# Designing a minibinder for a Lactobacillus acetotolerans bacteriocin immunity protein

Target sequence: MKKNTDKQLLNDINLALKDNINDKERAVLTDAKQRLEKKKYALRIRRDIELELRPMAVSGKLTKSVGKIYLKIINGEYNDGGIFSGMLNAPGNDMW

Starting binder sequence: DYEEYARIILSALREALERKKDELYIRILIRLFRRFLRSYPGRDEEFYELAREFERLVKEVKRRLRRQ

Predicted starting complex, target first:
């Protein structure tokens, strides 16, 4: 595992895969899990998750656990430096 | 393409508030729209109309969540 944030993403994915998630969510997360376990480039993996799940995100069809991962990705919470690198929109000022 | 997608997200946010959809979905829509607005190619009247409506919706979201 390259980074703590990569390990966190993999852990969140593993937990979501235990939930009753739909076929598209399972396919996207299973692919991401395998690529993370092979130490592939995490930025591309996160971008692929975001792009593949975006239609469901916009239409409100993401399962709760998958939606939490999606929100963390678009908030930059899995980036190098974690949430600090995205703090231009600090939670206390504009968490929305 | 930017204008159409921004309007889709904004419409989804408006509907989510009207139908009292869950907080996670609303947070996702707000974050997606902010990212999209940062990438919007210009500062024309359309941009400011979208930004104003978004701001109104975000204020409503904050008001409702404080009442939980």
């Amino acid at each position: 595992m390259k980074k703590n944030t990569d390990k966190q993403l993999l852990n969140d994915i593993n937990l979501a895969l235990k939930d009753n998630i739909n076929d598209k969510e399972r396919a996207v997360l299973t692919d991401a899990k395998q690529r993370l376990e092979k130490k592939k480039y995490a930025l591309r993996i996160r971008r692929d998750i975001e792009l593949e799940l975006r239609p469901m995100a916009v239409s409100g069809k993401l399962t709760k656990s998958v939606g939490k991962i999606y929100l963390k990705i678009i908030n930059g919470e899995y980036n190098d430096g974690g949430i600090f690198s995205g703090m231009l929109n600090a939670p206390g000022n504009d968490m929305w | 393409d930017y204008e159409e997608y921004a309007r889709i997200i904004l419409s989804a946010l408006r509907e989510a508030l009207e139908r009292k959809k869950d907080e996670l979905y609303i947070r996702i829509l707000i974050r997606l729209f902010r990212r999209f607005l940062r990438s919007y190619p210009g500062r024309d009247e359309e941009f400011y109309e979208l930004a104003r409506e978004f701001e109104r919706l975000v204020k409503e979201v904050k008001r409702r969540l404080r009442r939980q």

The site on this bacteriocin immunity protein spans helical residues between Glu50 and Asn75, plus loop residues including Gly60 and Trp96. The 68-residue binder meets it mainly through its second helix. All structures and outcomes here are computed, not measured.

Each trial makes replacements in the parent sequence, the best binder so far, and is compared with it.

## Leu24Met

Does Leu24Met compromise binding relative to the parent sequence?

Prediction: Yes, it does. Leu24, in helix 2, lies against target Lys64, Gly67, Lys68 and Leu71. Methionine keeps the others but loses Leu71, suggesting that branched leucine fills this surface better.

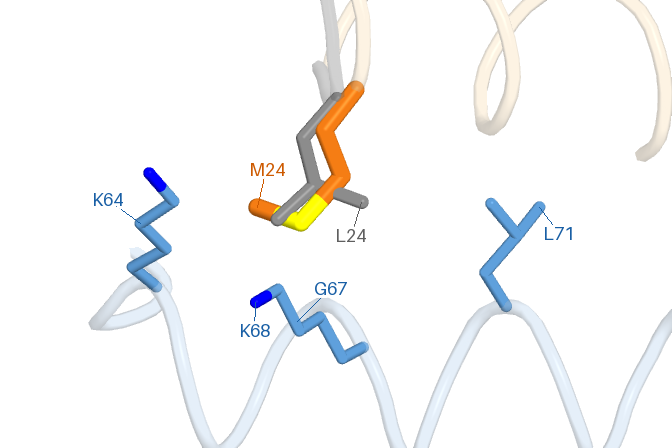
Leu24Met beside target Lys64, Gly67, Lys68 and Leu71, with the old side chain gray, the new one orange and target residues blue. The close-ups each come from a single predicted structure, whose polar contacts are dashed; the text follows the consensus of the predictions, so the two can differ.

## Glu23Gly

What does Glu23Gly do to binding?

Prediction: It impairs binding. Glu23 rests against target Trp96, while glycine makes no lasting contact. Glycine's flexibility may also loosen helix 2.

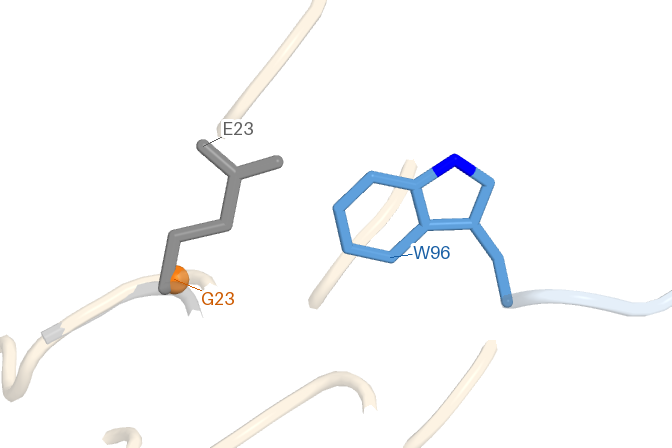
Glu23Gly with target Trp96.

## Leu29Phe

Is binding stronger or weaker with Leu29Phe?

Prediction: Much weaker. Leu29, in helix 2, meets target Val58. With phenylalanine, the binder has no reliable modelled placement, perhaps because the ring is too bulky here.

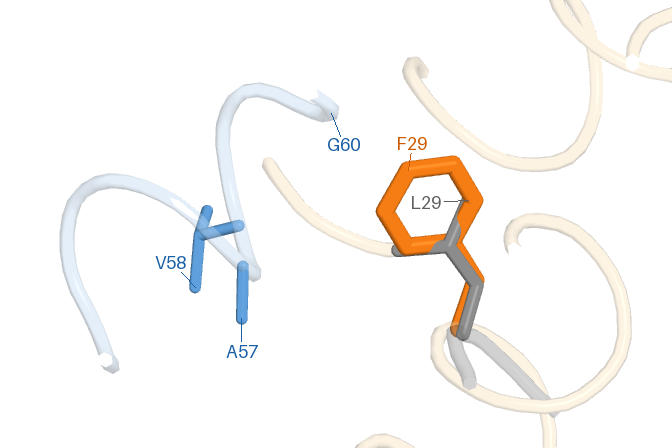
Leu29Phe with target Ala57, Val58 and Gly60.

## Lys62Phe

Does the Lys62Phe variant lose or gain affinity?

Prediction: It loses affinity. Lys62, in helix 3, lies along target Trp96, whereas phenylalanine only grazes target Met95. Binder Arg27, Val61 and Leu65 also lose Trp96, so the ring may disturb how that tryptophan sits.

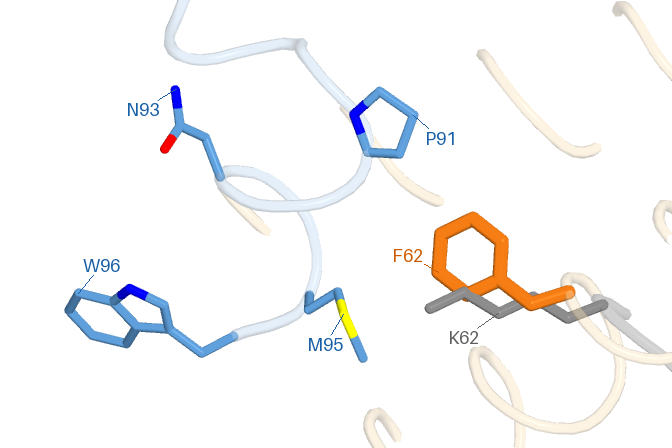
Lys62Phe with target Pro91, Asn93, Met95 and Trp96.

## Arg31Ser

Does the Arg31Ser variant bind less or more avidly?

Prediction: About equally, and the parent sequence stays. Arg31, in helix 2, touches and hydrogen-bonds to target Asn75 and Ile74, the latter through its backbone. Serine keeps the Ile74 packing and Asn75 bond, which may suffice, even though binder Ile30 and Arg34 lose contacts with target Trp96.

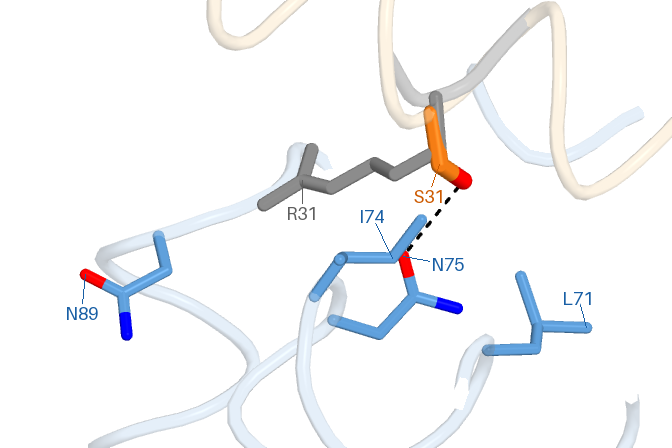
Arg31Ser with target Leu71, Ile74, Asn75 and Asn89.

## Tyr5Trp, Arg38Ser and Leu65Ala

Do Tyr5Trp, Arg38Ser and Leu65Ala together compromise binding?

Prediction: No, they improve it, and all three are carried forward. In helix 1, Tyr5 meets target Arg54, and the larger tryptophan also covers Pro55 and Val58. Position 38 has no stable target contact either way, and Ala65 gives up leucine's contact with target Trp96. Binder Arg31 and Arg34 lose hydrogen bonds to target Asn75 and Trp96, respectively. Broader nonpolar coverage could explain the gain, but no replacement is tested alone.

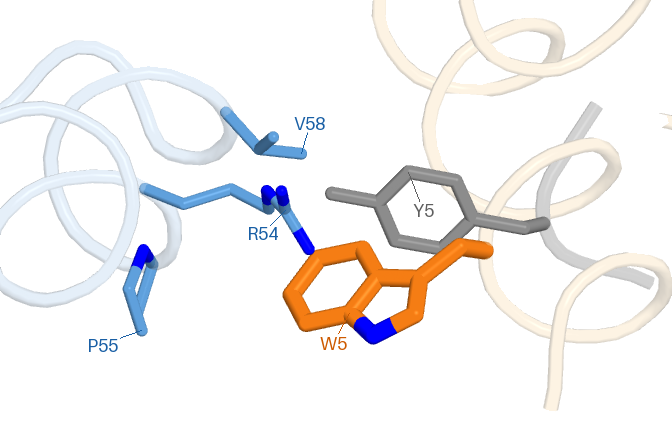
Tyr5Trp with target Arg54, Pro55 and Val58.

## Ala12Thr, Arg27Asp and Phe36Glu

What do Ala12Thr, Arg27Asp and Phe36Glu do to binding?

Prediction: They impair it greatly. Position 12, in helix 1, brushes target Val58 either way. In helix 2, Asp27 keeps target Leu71 but loses arginine's reach to Met95 and Trp96, and Glu36 loses phenylalanine's contact with target Arg54. The binder shifts, pulling its Ile9 and Leu29 off Val58. Lost packing probably outweighs a regained bond from binder Arg31 to target Asn75.

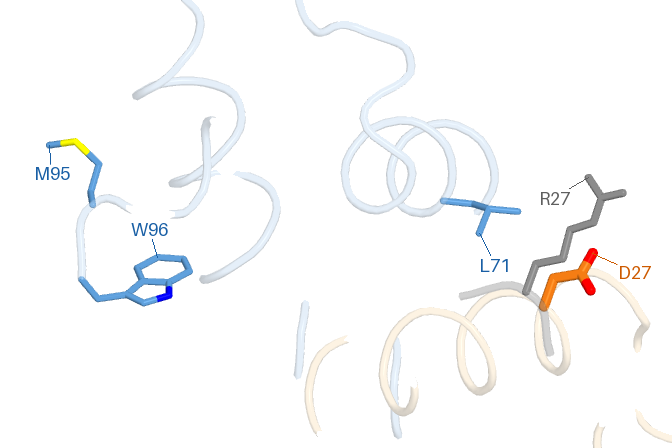
Arg27Asp with target Leu71, Met95 and Trp96.

## Glu23Lys, Leu24Glu and Arg34Met

Is binding stronger or weaker with Glu23Lys, Leu24Glu and Arg34Met?

Prediction: Far weaker. In the parent sequence, Glu23 and, lightly, Arg34 touch target Trp96, while Leu24 covers the patch around target Gly67 and Leu71. The variant cannot be placed with confidence. A charge at the snug position 24 is one plausible cause.

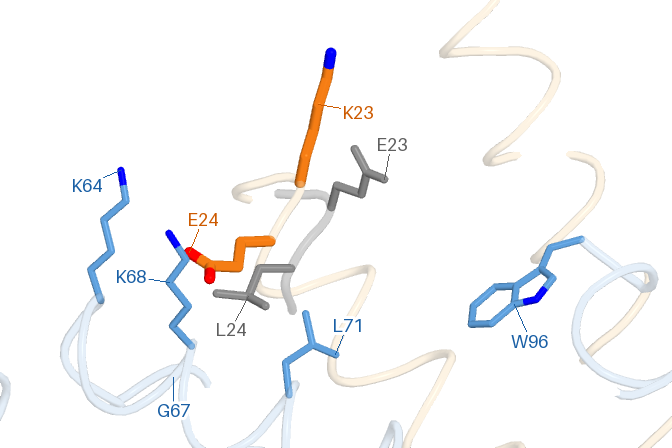
Leu24Glu and Glu23Lys with target Lys64, Gly67, Lys68, Leu71 and Trp96.

## Arg27Asp, Leu29His and Ala65Ile

Does the variant with Arg27Asp, Leu29His and Ala65Ile lose or gain affinity?

Prediction: It loses a great deal. Arg27 normally spans target Leu71, Met95 and Trp96, Leu29 meets target Val58, and Ala65 stays clear. No dependable complex emerges. Histidine, like phenylalanine, may fit poorly at 29, though Asp27 also appears in an earlier large loss.

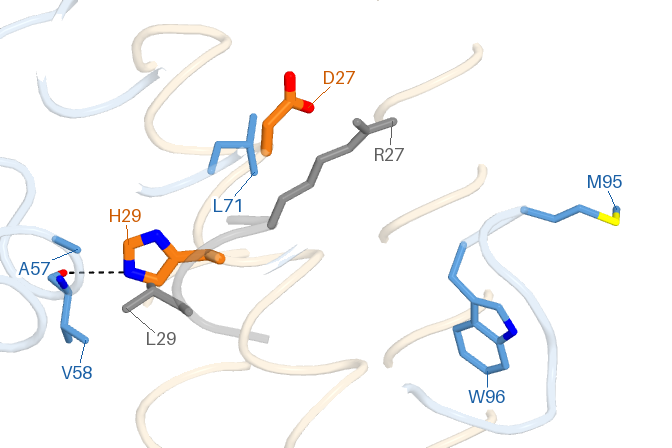
Leu29His and Arg27Asp with target Ala57, Val58, Leu71, Met95 and Trp96.

## Ile9Thr

Does the Ile9Thr variant bind less or more avidly?

Prediction: More avidly, and Thr9 joins the parent sequence. Ile9, in helix 1, presses against target Val58, which the smaller threonine only skims. Binder Arg34 regains its hydrogen bond to the backbone of target Trp96. The local contacts do not explain the gain, though less bulk might let the binder settle better.

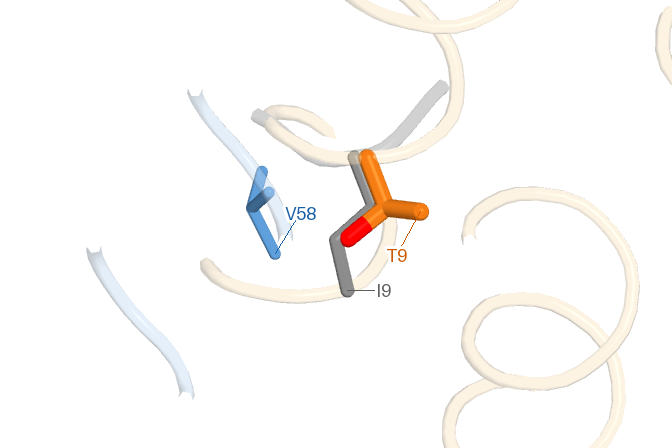
Ile9Thr with target Val58.

## Lys62Tyr

Does Lys62Tyr compromise binding?

Prediction: Yes, it does. In the current parent sequence, Lys62 touches target Trp96 and forms a salt bridge with Asp94. Tyrosine keeps Trp96, meets target Asn93 and hydrogen-bonds to its backbone, and binder Ile26 gains contact with Trp96, but the salt bridge is gone. With both aromatic replacements faring worse, a flexible, charged lysine seems to suit this loop better.

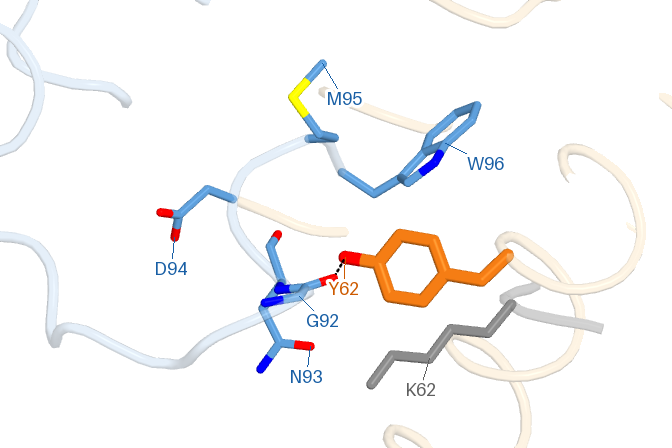
Lys62Tyr with target Gly92, Asn93, Asp94, Met95 and Trp96.

## Tyr25His, Arg31Asn and Lys62Arg

What do Tyr25His, Arg31Asn and Lys62Arg do to binding?

Prediction: They impair it severely. Tyr25, in helix 2, covers target Val58, Ser59 and Gly60 and hydrogen-bonds to the Val58 backbone. Histidine adds backbone bonds to target Ala57 and Gly60 but covers only Gly60. Asn31 touches target Ile74 without arginine's backbone bond. Arg62, despite its charge, loses target Asp94 and Trp96, and binder Glu23, Arg27 and Ile30 lose Trp96 too. The added bonds apparently cannot offset these losses.

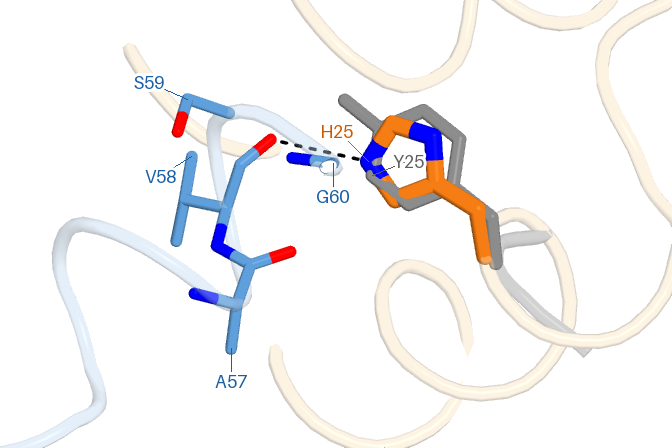
Tyr25His with target Ala57, Val58, Ser59 and Gly60.

## Arg27Lys, Leu32Phe and Lys62Gly

Is binding stronger or weaker with Arg27Lys, Leu32Phe and Lys62Gly?

Prediction: Much weaker. In the parent sequence, Arg27 meets target Leu71 and Trp96, Leu32 in helix 2 meets Tyr70 and Ile74, and Lys62 meets Asp94 and Trp96. The variant's placement is uncertain. Crowding at 32 or removal of the side chain at 62 could each contribute.

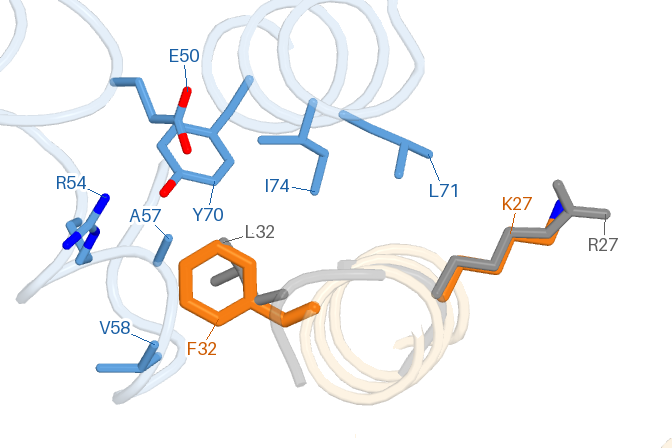
Leu32Phe and Arg27Lys with target Glu50, Arg54, Ala57, Val58, Tyr70, Leu71 and Ile74.

## Arg27Gln, Arg34Pro and Phe54His

Does the variant with Arg27Gln, Arg34Pro and Phe54His lose or gain affinity?

Prediction: It loses heavily. Gln27 keeps target Leu71 but not Trp96, and Pro34 loses arginine's bond to the Trp96 backbone. Binder Glu23 also leaves Trp96, and binder Arg31 loses its bond to target Ile74. Binder position 54, in helix 3, has no steady target contact either way, so any effect there is probably indirect.

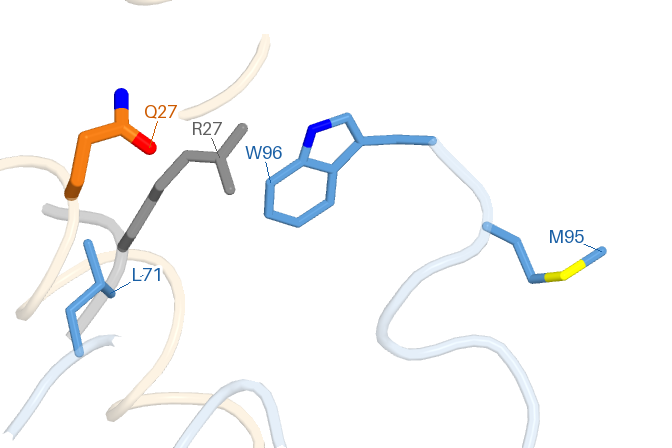
Arg27Gln with target Leu71, Met95 and Trp96.

## Arg27Lys, Ile30Phe and Arg31Tyr

Does the variant with Arg27Lys, Ile30Phe and Arg31Tyr bind less or more avidly?

Prediction: Far less avidly. Lys27 preserves contact with target Leu71 and Trp96, but Phe30, in helix 2, trades Trp96 for a glancing touch on target Pro91. Tyr31 spreads over target Leu71, Ile74 and Asn75, losing arginine's backbone bond. Binder Arg35 now bonds to Ile74 and binder Val61 reaches target Met95, yet binder Arg34 and Lys62 lose Trp96. The added rings may disrupt the fit around that tryptophan.

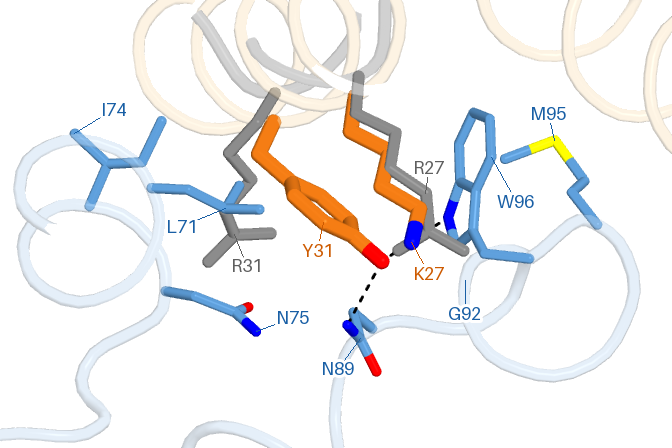
Arg31Tyr and Arg27Lys with target Leu71, Ile74, Asn75, Asn89, Gly92, Met95 and Trp96.

## Arg34Pro

Does Arg34Pro alone compromise binding?

Prediction: Yes, though less than in the earlier combination. Proline loses the bond to the target Trp96 backbone, and binder Glu23 loses Trp96, while binder Arg31 regains its bond to target Asn75. Earlier variants shed that Trp96 bond without an overall penalty, so proline's distortion of helix 2 may matter more.

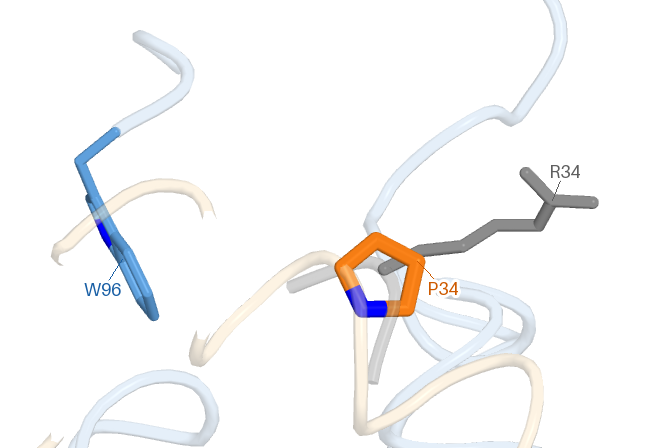
Arg34Pro with target Trp96.

## The resulting design

The best design carries Tyr5Trp, Ile9Thr, Arg38Ser and Leu65Ala. It is predicted to bind far better than the starting binder, with a confidently modelled interface.

Final sequence: DYEEWARITLSALREALERKKDELYIRILIRLFRRFLSSYPGRDEEFYELAREFERLVKEVKRRARRQ

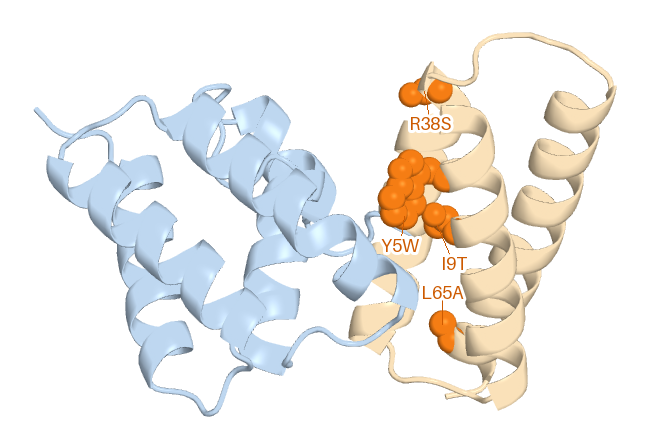
The final complex, with the target pale blue, the binder pale orange and side chains that differ from the start as orange spheres.

## What this target wants from a binder

The predictions favor a second helix with aliphatic side chains along the target's helices: Leu24 and Ile28 near target Gly67 and Leu71, Leu29 at Val58, and Leu32 at Tyr70 and Ile74. Leucine is preferred to methionine at 24 and strongly to phenylalanine at 29.

Around target Arg54 to Gly60, the favored design uses aromatic Trp5, Tyr25 and Phe36, although none is tested alone, with threonine preferred to isoleucine at 9.

Binder Glu23, Arg27, Ile30, Arg34, Val61 and Lys62 surround target Trp96, and long or nonpolar side chains seem to suit it. Binder Lys62 and Arg35 supply positive charges for target Asp94 and Glu50, respectively. Position 31 tolerates serine as well as arginine.

The predictions argue against glycine at 23, proline at 34 and aromatic rings at 29 or 62. Replacing Arg27 also looks risky, though that evidence comes only from combined replacements.